Side-chain swaps in an antibody Fv designed against NapD

The target was NapD, a bacterial chaperone.

Target sequence: MNISGVVVHTLPENAAALQEQIAALAGVEVHATQDDGRMVITIEDTPEIGPAETLMQVQNLPGVLSAAMIYNYCDE

Starting Fv: VH: EVKLDETGGGLVQPGRPMKLSCVASGFTLSEYFMNWVRQSPEKGLEWVAQIFYVDGEDETYYSDSVKGRFTISRDDSKSSVYLQMNNLRVEDMGIYYCTGGEEDFDYWGQGTSVTVSS VL: DVVMTQTPLSLPVSLGDQASISCRSSQSFSKSLSKQPLRWYLQKPGQSPKVLIYKASKLESGVPDRFSGSGSGTDFTLKISRVEAEDLGVYFCSQHLLFSITFGGGTKLEIK

Predicted complex (target, then binder):
């Protein structure tokens, strides 16, 4: 099982709504936020799709400025 | 061999600034997460600030206790990470460690002591 | 915020005893994973912390195999099968995810 740490940039005014939408995606948890609209999330594998596809869904949400995968954790 | 060496600590009065430096050797700063972590008897180990390079720019993060007062930065040409501390408070005193790494490794310097006293 | 709670605060032992230190996090890193990026550090007197264990149970290179880490979810344990004099110091656990970094309060291992 792989889990990836991802930093997401949003405009501060959009952050609360986007946090809710992002947390609703399968395999995604929101772990920390900043008042400037940045947040760290984790993305893990699901039976249906992998982390790369989930990351693309985050990147494509209206109001997401960027999302970059910068940490990997593998539960062996 | 990786080495992190902190300098710049000392005695400072409340409300005054101080700048810490961390020189890295055997370590490419832009490839890793760099942190400042402080230690005091009252509060133990506390994460202070982080810097890492992503998508062509530095990302910086701060704990709530220092946000707005402290600035982390780096200079690759000097293999150095800095912590500019403004408006220091008594609760900021402690040993400040420079750390660097990723999920699978973690290097710490020897620490530099910061004393905040009138 | 995640809170890391260590017990005991002080652990006096005789050389050769087994030692066991507990770390509990207020929430799990992931609902799906049994383990999290939990680290154990040893800080010897006058030194900076040095990592012993990554990922709850993986020993850092050069760490003796008398050290072991176990646990999952929110409850984690560090064990020393036979305490030696060089094991003296303060042990910290840490949960570590980017700028979401939290340390336990420490456990002082003291030789009687």
């Amino acid at each position: 099982m792989n889990i990836s740490g991802v930093v997401v940039h949003t405009l501060p005014e959009n952050a609360a709504a986007l946090q809710e939408q992002i947390a609703a995606l399968a395999g995604v948890e929101v772990h920390a936020t900043q008042d400037d609209g940045r947040m760290v999330i984790t993305i893990e594998d699901t039976p249906e799709i992998g982390p790369a596809e989930t990351l693309m869904q985050v990147q494509n949400l209206p109001g997401v400025l960027s999302a970059a995968m910068i940490y990997n954790y593998c539960d062996e | 061999e990786v080495k992190l060496d902190e300098t710049g600590g000392g005695l400072v009065q409340p409300g005054r600034p101080m700048k810490l430096s961390c020189v890295a050797s055997g370590f490419t700063l832009s490839e890793y997460f760099m942190n400042w972590v402080r230690q005091s008897p009252e509060k133990g180990l506390e994460w202070v600030a982080q810097i890492f390079y992503v998508d062509g720019e530095d990302e910086t993060y701060y704990s709530d206790s220092v946000k707005g007062r402290f600035t982390i930065s780096r200079d690759d040409s000097k293999s150095s990470v800095y912590l500019q501390m403004n408006n220091l408070r008594v609760e900021d005193m402690g040993i400040y460690y420079c750390t660097g790494g990723e999920e699978d490794f973690d290097y710490w310097g020897q620490g530099t002591s910061v004393t905040v006293s009138s | 915020d995640v809170v890391m709670t260590q017990t005991p605060l002080s652990l006096p032992v005789s050389l050769g005893d087994q030692a066991s230190i507990s770390c509990r996090s207020s929430q799990s890193f992931s609902k799906s994973l049994s383990k999290q990026p939990l680290r154990w550090y040893l800080q010897k007197p006058g030194q900076s912390p040095k990592v012993l264990i990554y990922k709850a149970s993986k020993l850092e290179s050069g760490v003796p195999d008398r050290f072991s880490g176990s646990g999952s979810g929110t409850d984690f344990t560090l064990k020393i099968s036979r305490v030696e004099a060089e094991d003296l110091g303060v042990y910290f656990c840490s949960q570590h995810l980017l700028f979401s970094i939290t340390f336990g309060g420490g456990t002082k291992l003291e030789i009687k």

H: and L: mark the binder's heavy and light chains, target residues have no prefix, and each chain is numbered sequentially. All structures and binding changes were predicted by computer, not measured.

The starting design lay across NapD's strands. H:F33, H:F52, H:V54 and L:L98 gathered around I70, while H:E59 hydrogen-bonded to H9 and formed a salt bridge with R38. CDR-L3 covered H31, V40 and Y71, and CDR-L1 reached I3, E44, Y73 and D75.

1. L:F29V with L:L33V was predicted to be neutral. Neither valine kept a steady contact, so the backbone hydrogen bond to H31 and the packing against I3 and Y73 disappeared. The pose shifted, and L:S34 lost its side-chain bond to D75. The contacts did not explain why this was tolerated. The starting design remained the running best.

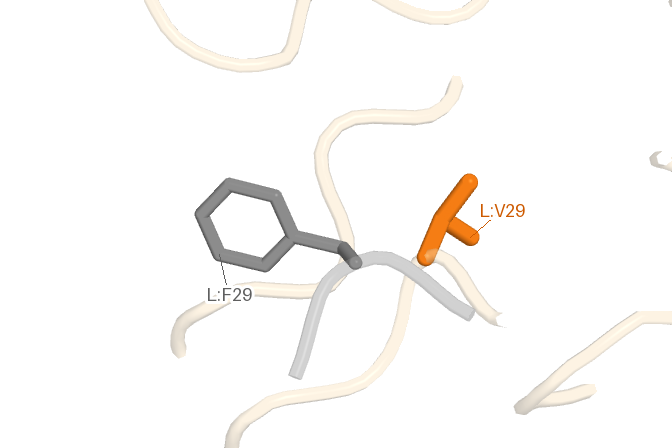
L:F29V, with the old binder overlaid on the new pose (old side chain gray, new orange; target residues are blue in close-ups, though none is near enough here). Here and below, any dashes link polar atoms that lie close in one sampled model; the discussion ignores those that don't recur across predictions.

2. For H:E59K with L:L97S, the predicted effect was strongly negative. The variant could not be placed reliably. Lysine may have been repelled by R38, the glutamate's former partner, and serine may have been too small to replace leucine against H31 and Y71.

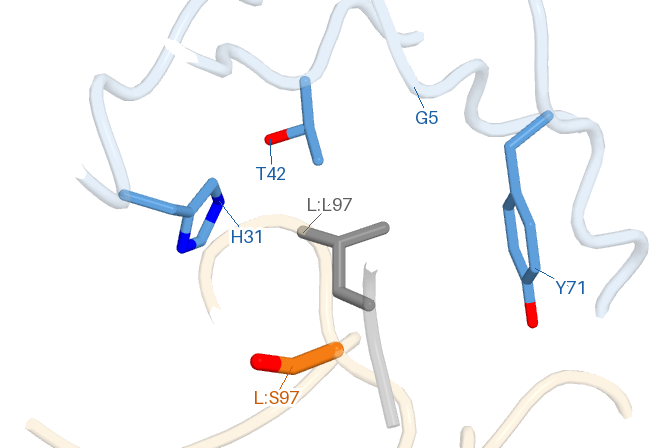
L:L97S, overlaid on the earlier pose, with target G5, H31, T42 and Y71.

3. L:F29I and L:S32T left the ranking about level. The isoleucine lacked the backbone bond to H31, and threonine only grazed T42 and E44, where serine had hydrogen-bonded to E44. H:F33 also left I70. These contacts appeared dispensable in this setting.

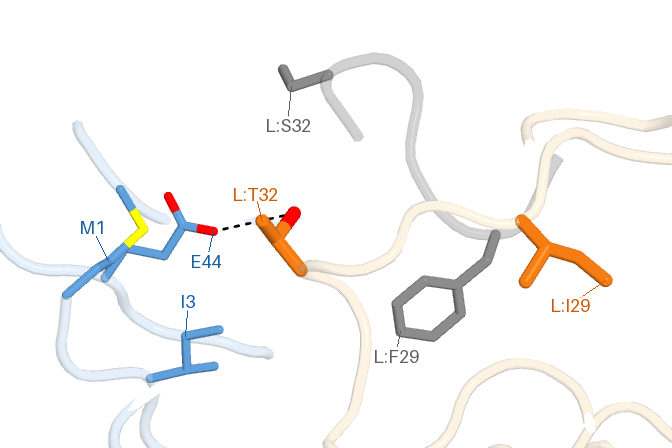
L:S32T and L:F29I near target M1, I3 and E44, with the old binder overlaid on the new pose.

4. L:Q36L with L:S100L was predicted to be beneficial and became the running best. L:L36 packed against Y73 in place of a backbone hydrogen bond, and L:L100 reached H31, where serine had made no lasting contact. L:L33 gained T42, while L:S34 lost a bond to D75. Covering two target rings with nonpolar side chains plausibly outweighed the lost bonds.

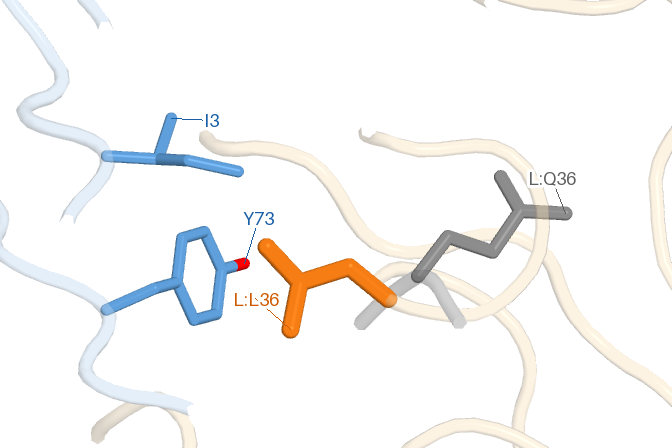
L:Q36L beside target I3 and Y73.

5. H:E103G and L:S32R together had a neutral predicted effect. Arginine exchanged serine's hydrogen bond to E44 for packing on M1 and a salt bridge to D75. Glycine gave up contact with Y73, and L:S30 lost its bond to E29. Gains and losses may have cancelled, and the pair was set aside.

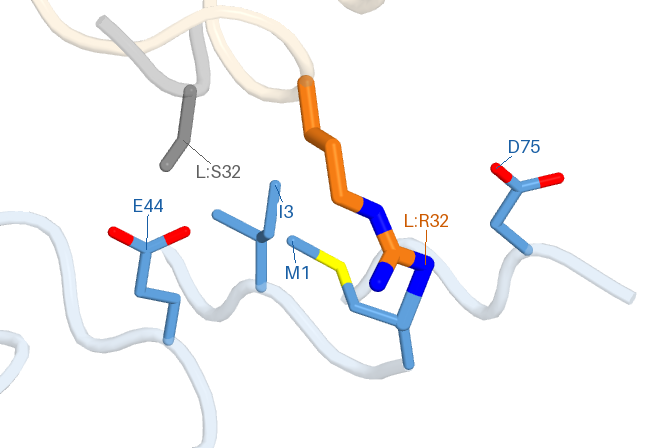
L:S32R among target M1, I3, E44 and D75.

6. The variant carrying L:F29Y and L:S32G ranked alongside the running best. Tyrosine rested on H31 as phenylalanine had, suggesting that either ring served. Glycine lost the hydrogen bond to E44, while elsewhere H:K67 gained one to Q34. Neither swap was kept.

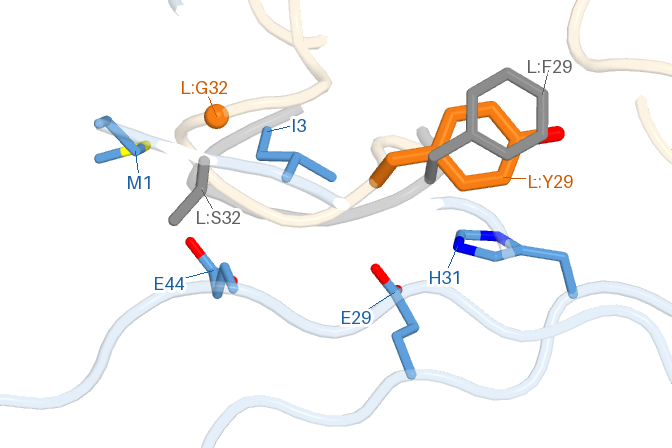
L:S32G and L:F29Y with target M1, I3, E29, H31 and E44.

7. H:F33L with L:S30F was predicted to be neutral. The heavy-chain ring had covered I70 and Y71, whereas leucine only brushed I70. The new light-chain ring lay on I3 and T42 at the cost of a hydrogen bond to E29. Packing seemed to have been relocated without net benefit.

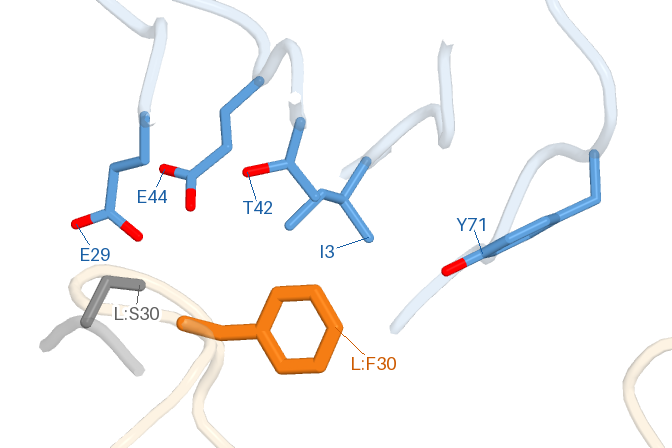
L:S30F with target I3, E29, T42, E44 and Y71.

8. With L:S32R and L:P37L, the design ranked higher, and both swaps were carried forward. Arginine turned the hydrogen bond to E44 into a salt bridge, lay along M1 and I3, and bonded to the M1 backbone. Its long stem and charged tip suited this partly nonpolar, acidic patch. L:L37 just reached Y73, where proline had no stable contact; L:L98 gained G5, and L:S30 lost its bond to E29. Since the same arginine belonged to a neutral pair in round 5, removing the proline may have helped position it.

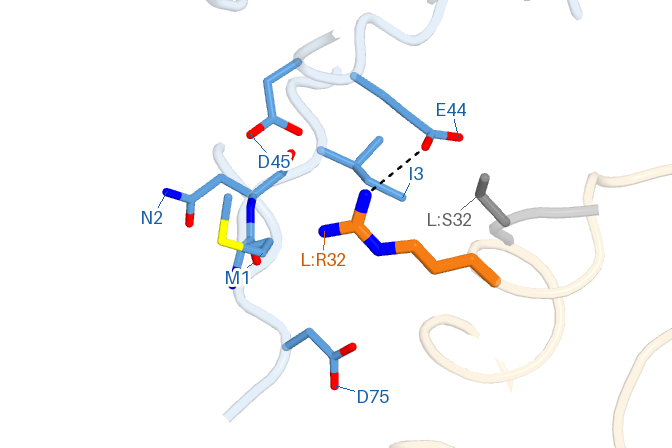
L:S32R among target M1, N2, I3, E44, D45 and D75.

9. L:S30G with L:L37I made little predicted difference and was not retained. Glycine shed only marginal contacts with E29 and E44. Isoleucine sat more fully on Y73, L:L33 also reached that ring, and L:L36 gained C74. Added contacts evidently did not guarantee a higher rank.

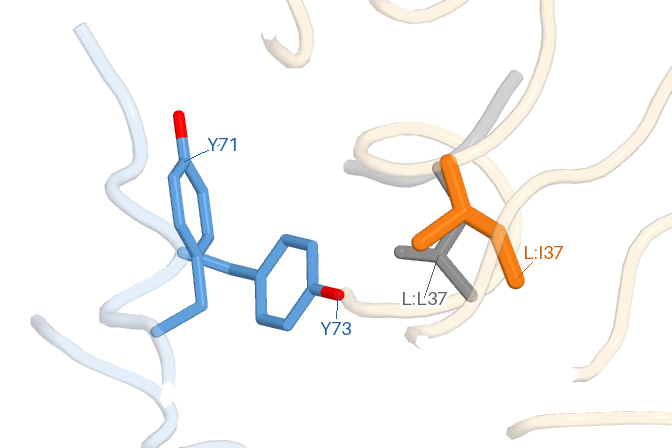
L:L37I beside target Y71 and Y73.

10. L:L33N with L:L98S was predicted to be strongly deleterious. The first leucine had covered I3 and T42, and the second G5, V40 and I70. Asparagine instead touched M1 and hydrogen-bonded to E44 and the N2 backbone, while serine met Y71. L:R32 also lost M1 and I3. New polar bonds apparently could not replace the nonpolar cover, though the round did not separate the two swaps.

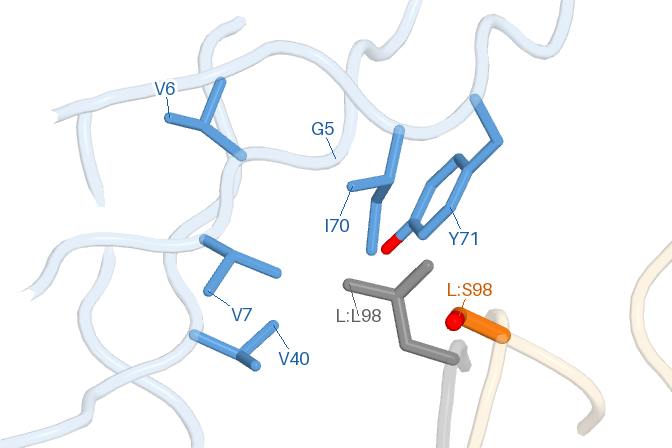
L:L98S with target G5, V6, V7, V40, I70 and Y71.

11. The pair L:S30A and L:L97Q ranked lower. Alanine made a backbone bond to E29, which serine had only skimmed. However, leucine's packing on H31, V40 and T42 gave way to glutamine's faint contact with H31 and Y71, suggesting that a polar amide fitted poorly there. L:L36 also lost I3 and D75, and L:K55 its bond to C74.

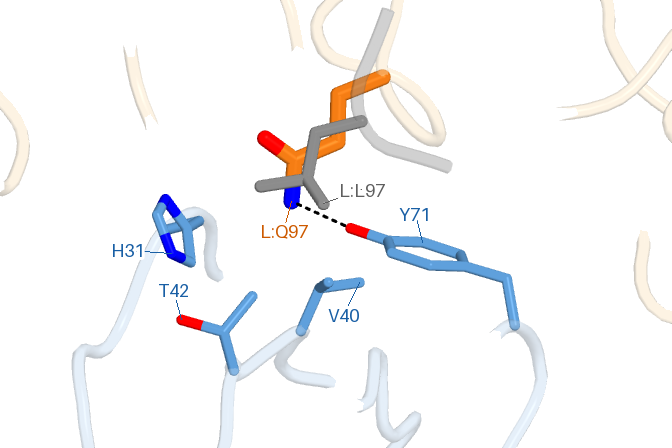
L:L97Q with target H31, V40, T42 and Y71.

12. For the charge reversals H:E59R and L:K55E, the predicted effect was negative. Arginine abandoned H9 and R38 and scarcely reached A68, and neighbouring H:T60 lost its backbone bond to R38. Glutamate could not donate lysine's hydrogen bond to the C74 backbone. As in round 2, a positive charge near R38 was a likely contributor.

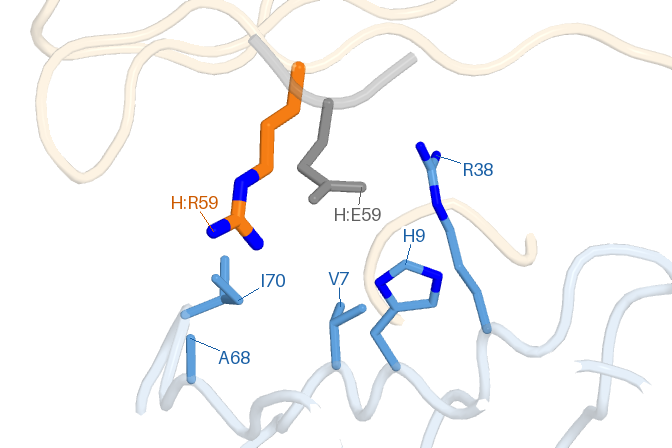
H:E59R with target V7, H9, R38, A68 and I70.

13. H:E103I with L:L33F was predicted to be deleterious. Isoleucine touched Y71 as glutamate had, and phenylalanine added H31 to leucine's I3 and T42. The cost seemed to lie nearby: L:R32 and L:K55 lost their bonds to the target backbone, although L:K55 found Y73, and L:L36 left D75. The new bulk may have displaced these neighbours.

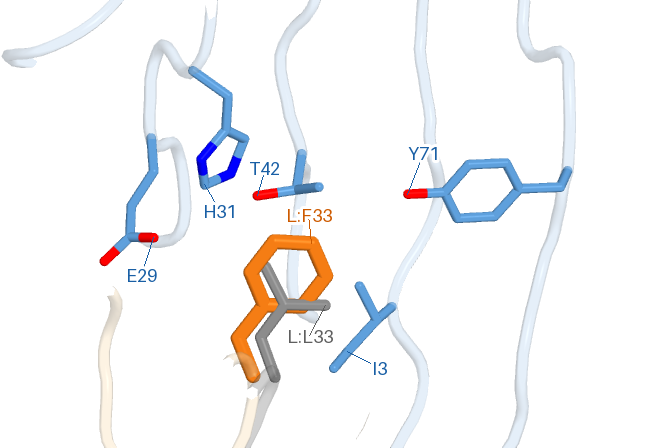
L:L33F with target I3, E29, H31, T42 and Y71.

14. H:E102K with H:E103G had a positive predicted effect and gave a new running best. H:E102 had lacked a steady partner, but lysine took over the packing on Y71 from its neighbour, now a glycine that only skirted Y71 and Y73. L:S30 gained a bond to E44, while L:R32 lost its bond to M1 and L:F99 left A32. Glycine's flexibility, or less negative charge facing an acidic target, may have helped.

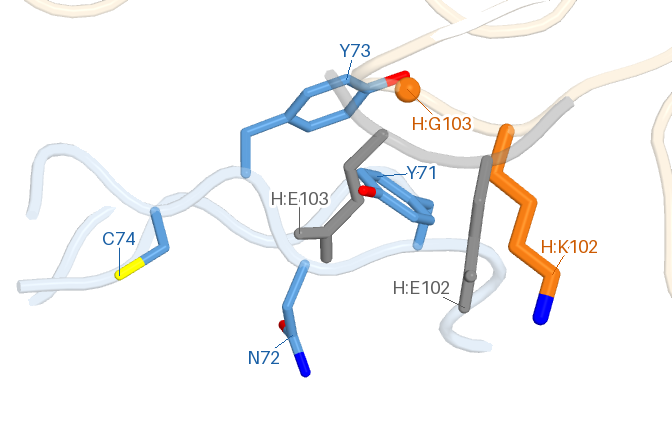
H:E103G and H:E102K beside target Y71, N72, Y73 and C74.

15. Combining H:D55E and H:G103I lowered the rank. Glutamate reached A68 more fully than aspartate had, and isoleucine packed on Y71 and Y73. Yet H:K102 lost Y71, and L:L98 gained that ring while giving up G5 and a backbone bond to Y73. The branched side chain may have crowded this region.

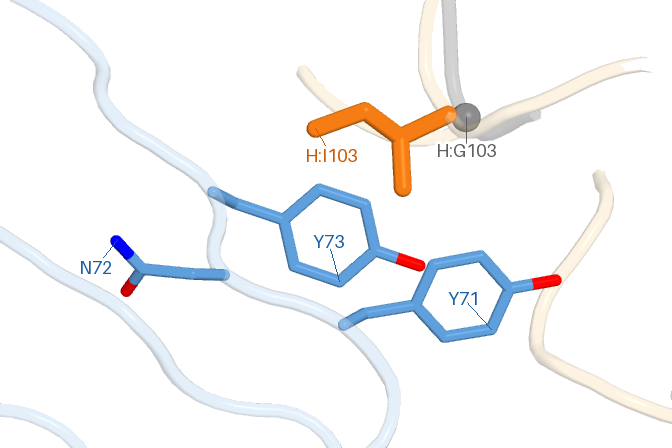
H:G103I beside target Y71, N72 and Y73.

16. H:Y53N with L:E60D was predicted to be neutral. Neither position engaged the target consistently before or after, which probably explained the result. The running best was unchanged.

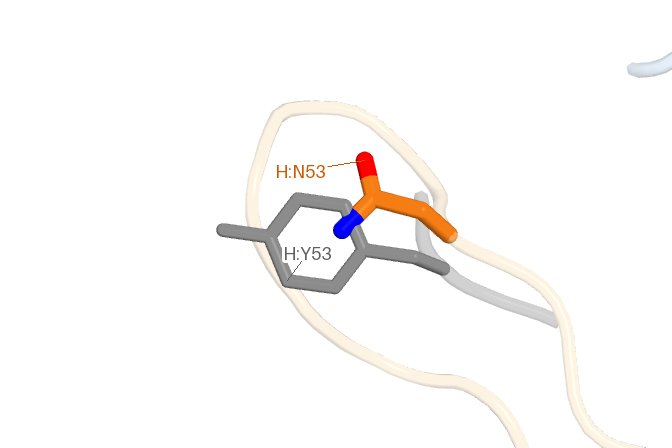
H:Y53N, with no target residue near enough to be drawn.

The best design overall came from round 14 and carried L:S32R, L:Q36L, L:P37L, L:S100L, H:E102K and H:E103G. It ranked far higher than the start, and its interface was predicted with moderate confidence.

Final Fv: VH: EVKLDETGGGLVQPGRPMKLSCVASGFTLSEYFMNWVRQSPEKGLEWVAQIFYVDGEDETYYSDSVKGRFTISRDDSKSSVYLQMNNLRVEDMGIYYCTGGKGDFDYWGQGTSVTVSS VL: DVVMTQTPLSLPVSLGDQASISCRSSQSFSKRLSKLLLRWYLQKPGQSPKVLIYKASKLESGVPDRFSGSGSGTDFTLKISRVEAEDLGVYFCSQHLLFLITFGGGTKLEIK

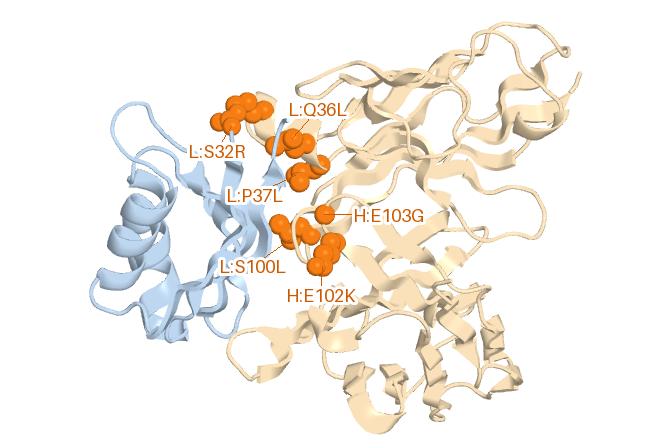
The final complex, with the target pale blue, the binder pale orange and side chains that differ from the start as orange spheres.

Against NapD, the predictions favored nonpolar cover over the strands, flanked by complementary charges. Leucines supplied much of that cover: L:L33 on I3 and T42, L:L36 and L:L37 on Y73, L:L97 and L:L100 around H31, and L:L98 on G5 and I70. H:F33, H:F52 and H:V54 also surrounded I70. The favored charges were an acid at H:59 for H9 and R38, and arginine at L:32 for E44, D45 and D75. Lysine at L:55 bonded to the C74 backbone, and lysine at H:102 lay on Y71 with glycine beside it.

Because swaps came in pairs, these individual preferences remained inferences. L:29 and L:30 accepted varied side chains. The predictions disfavored variants with a positive charge at H:59, an acid at L:55, isoleucine at H:103, phenylalanine at L:33, or polar replacements for the leucines at L:33, L:97 and L:98.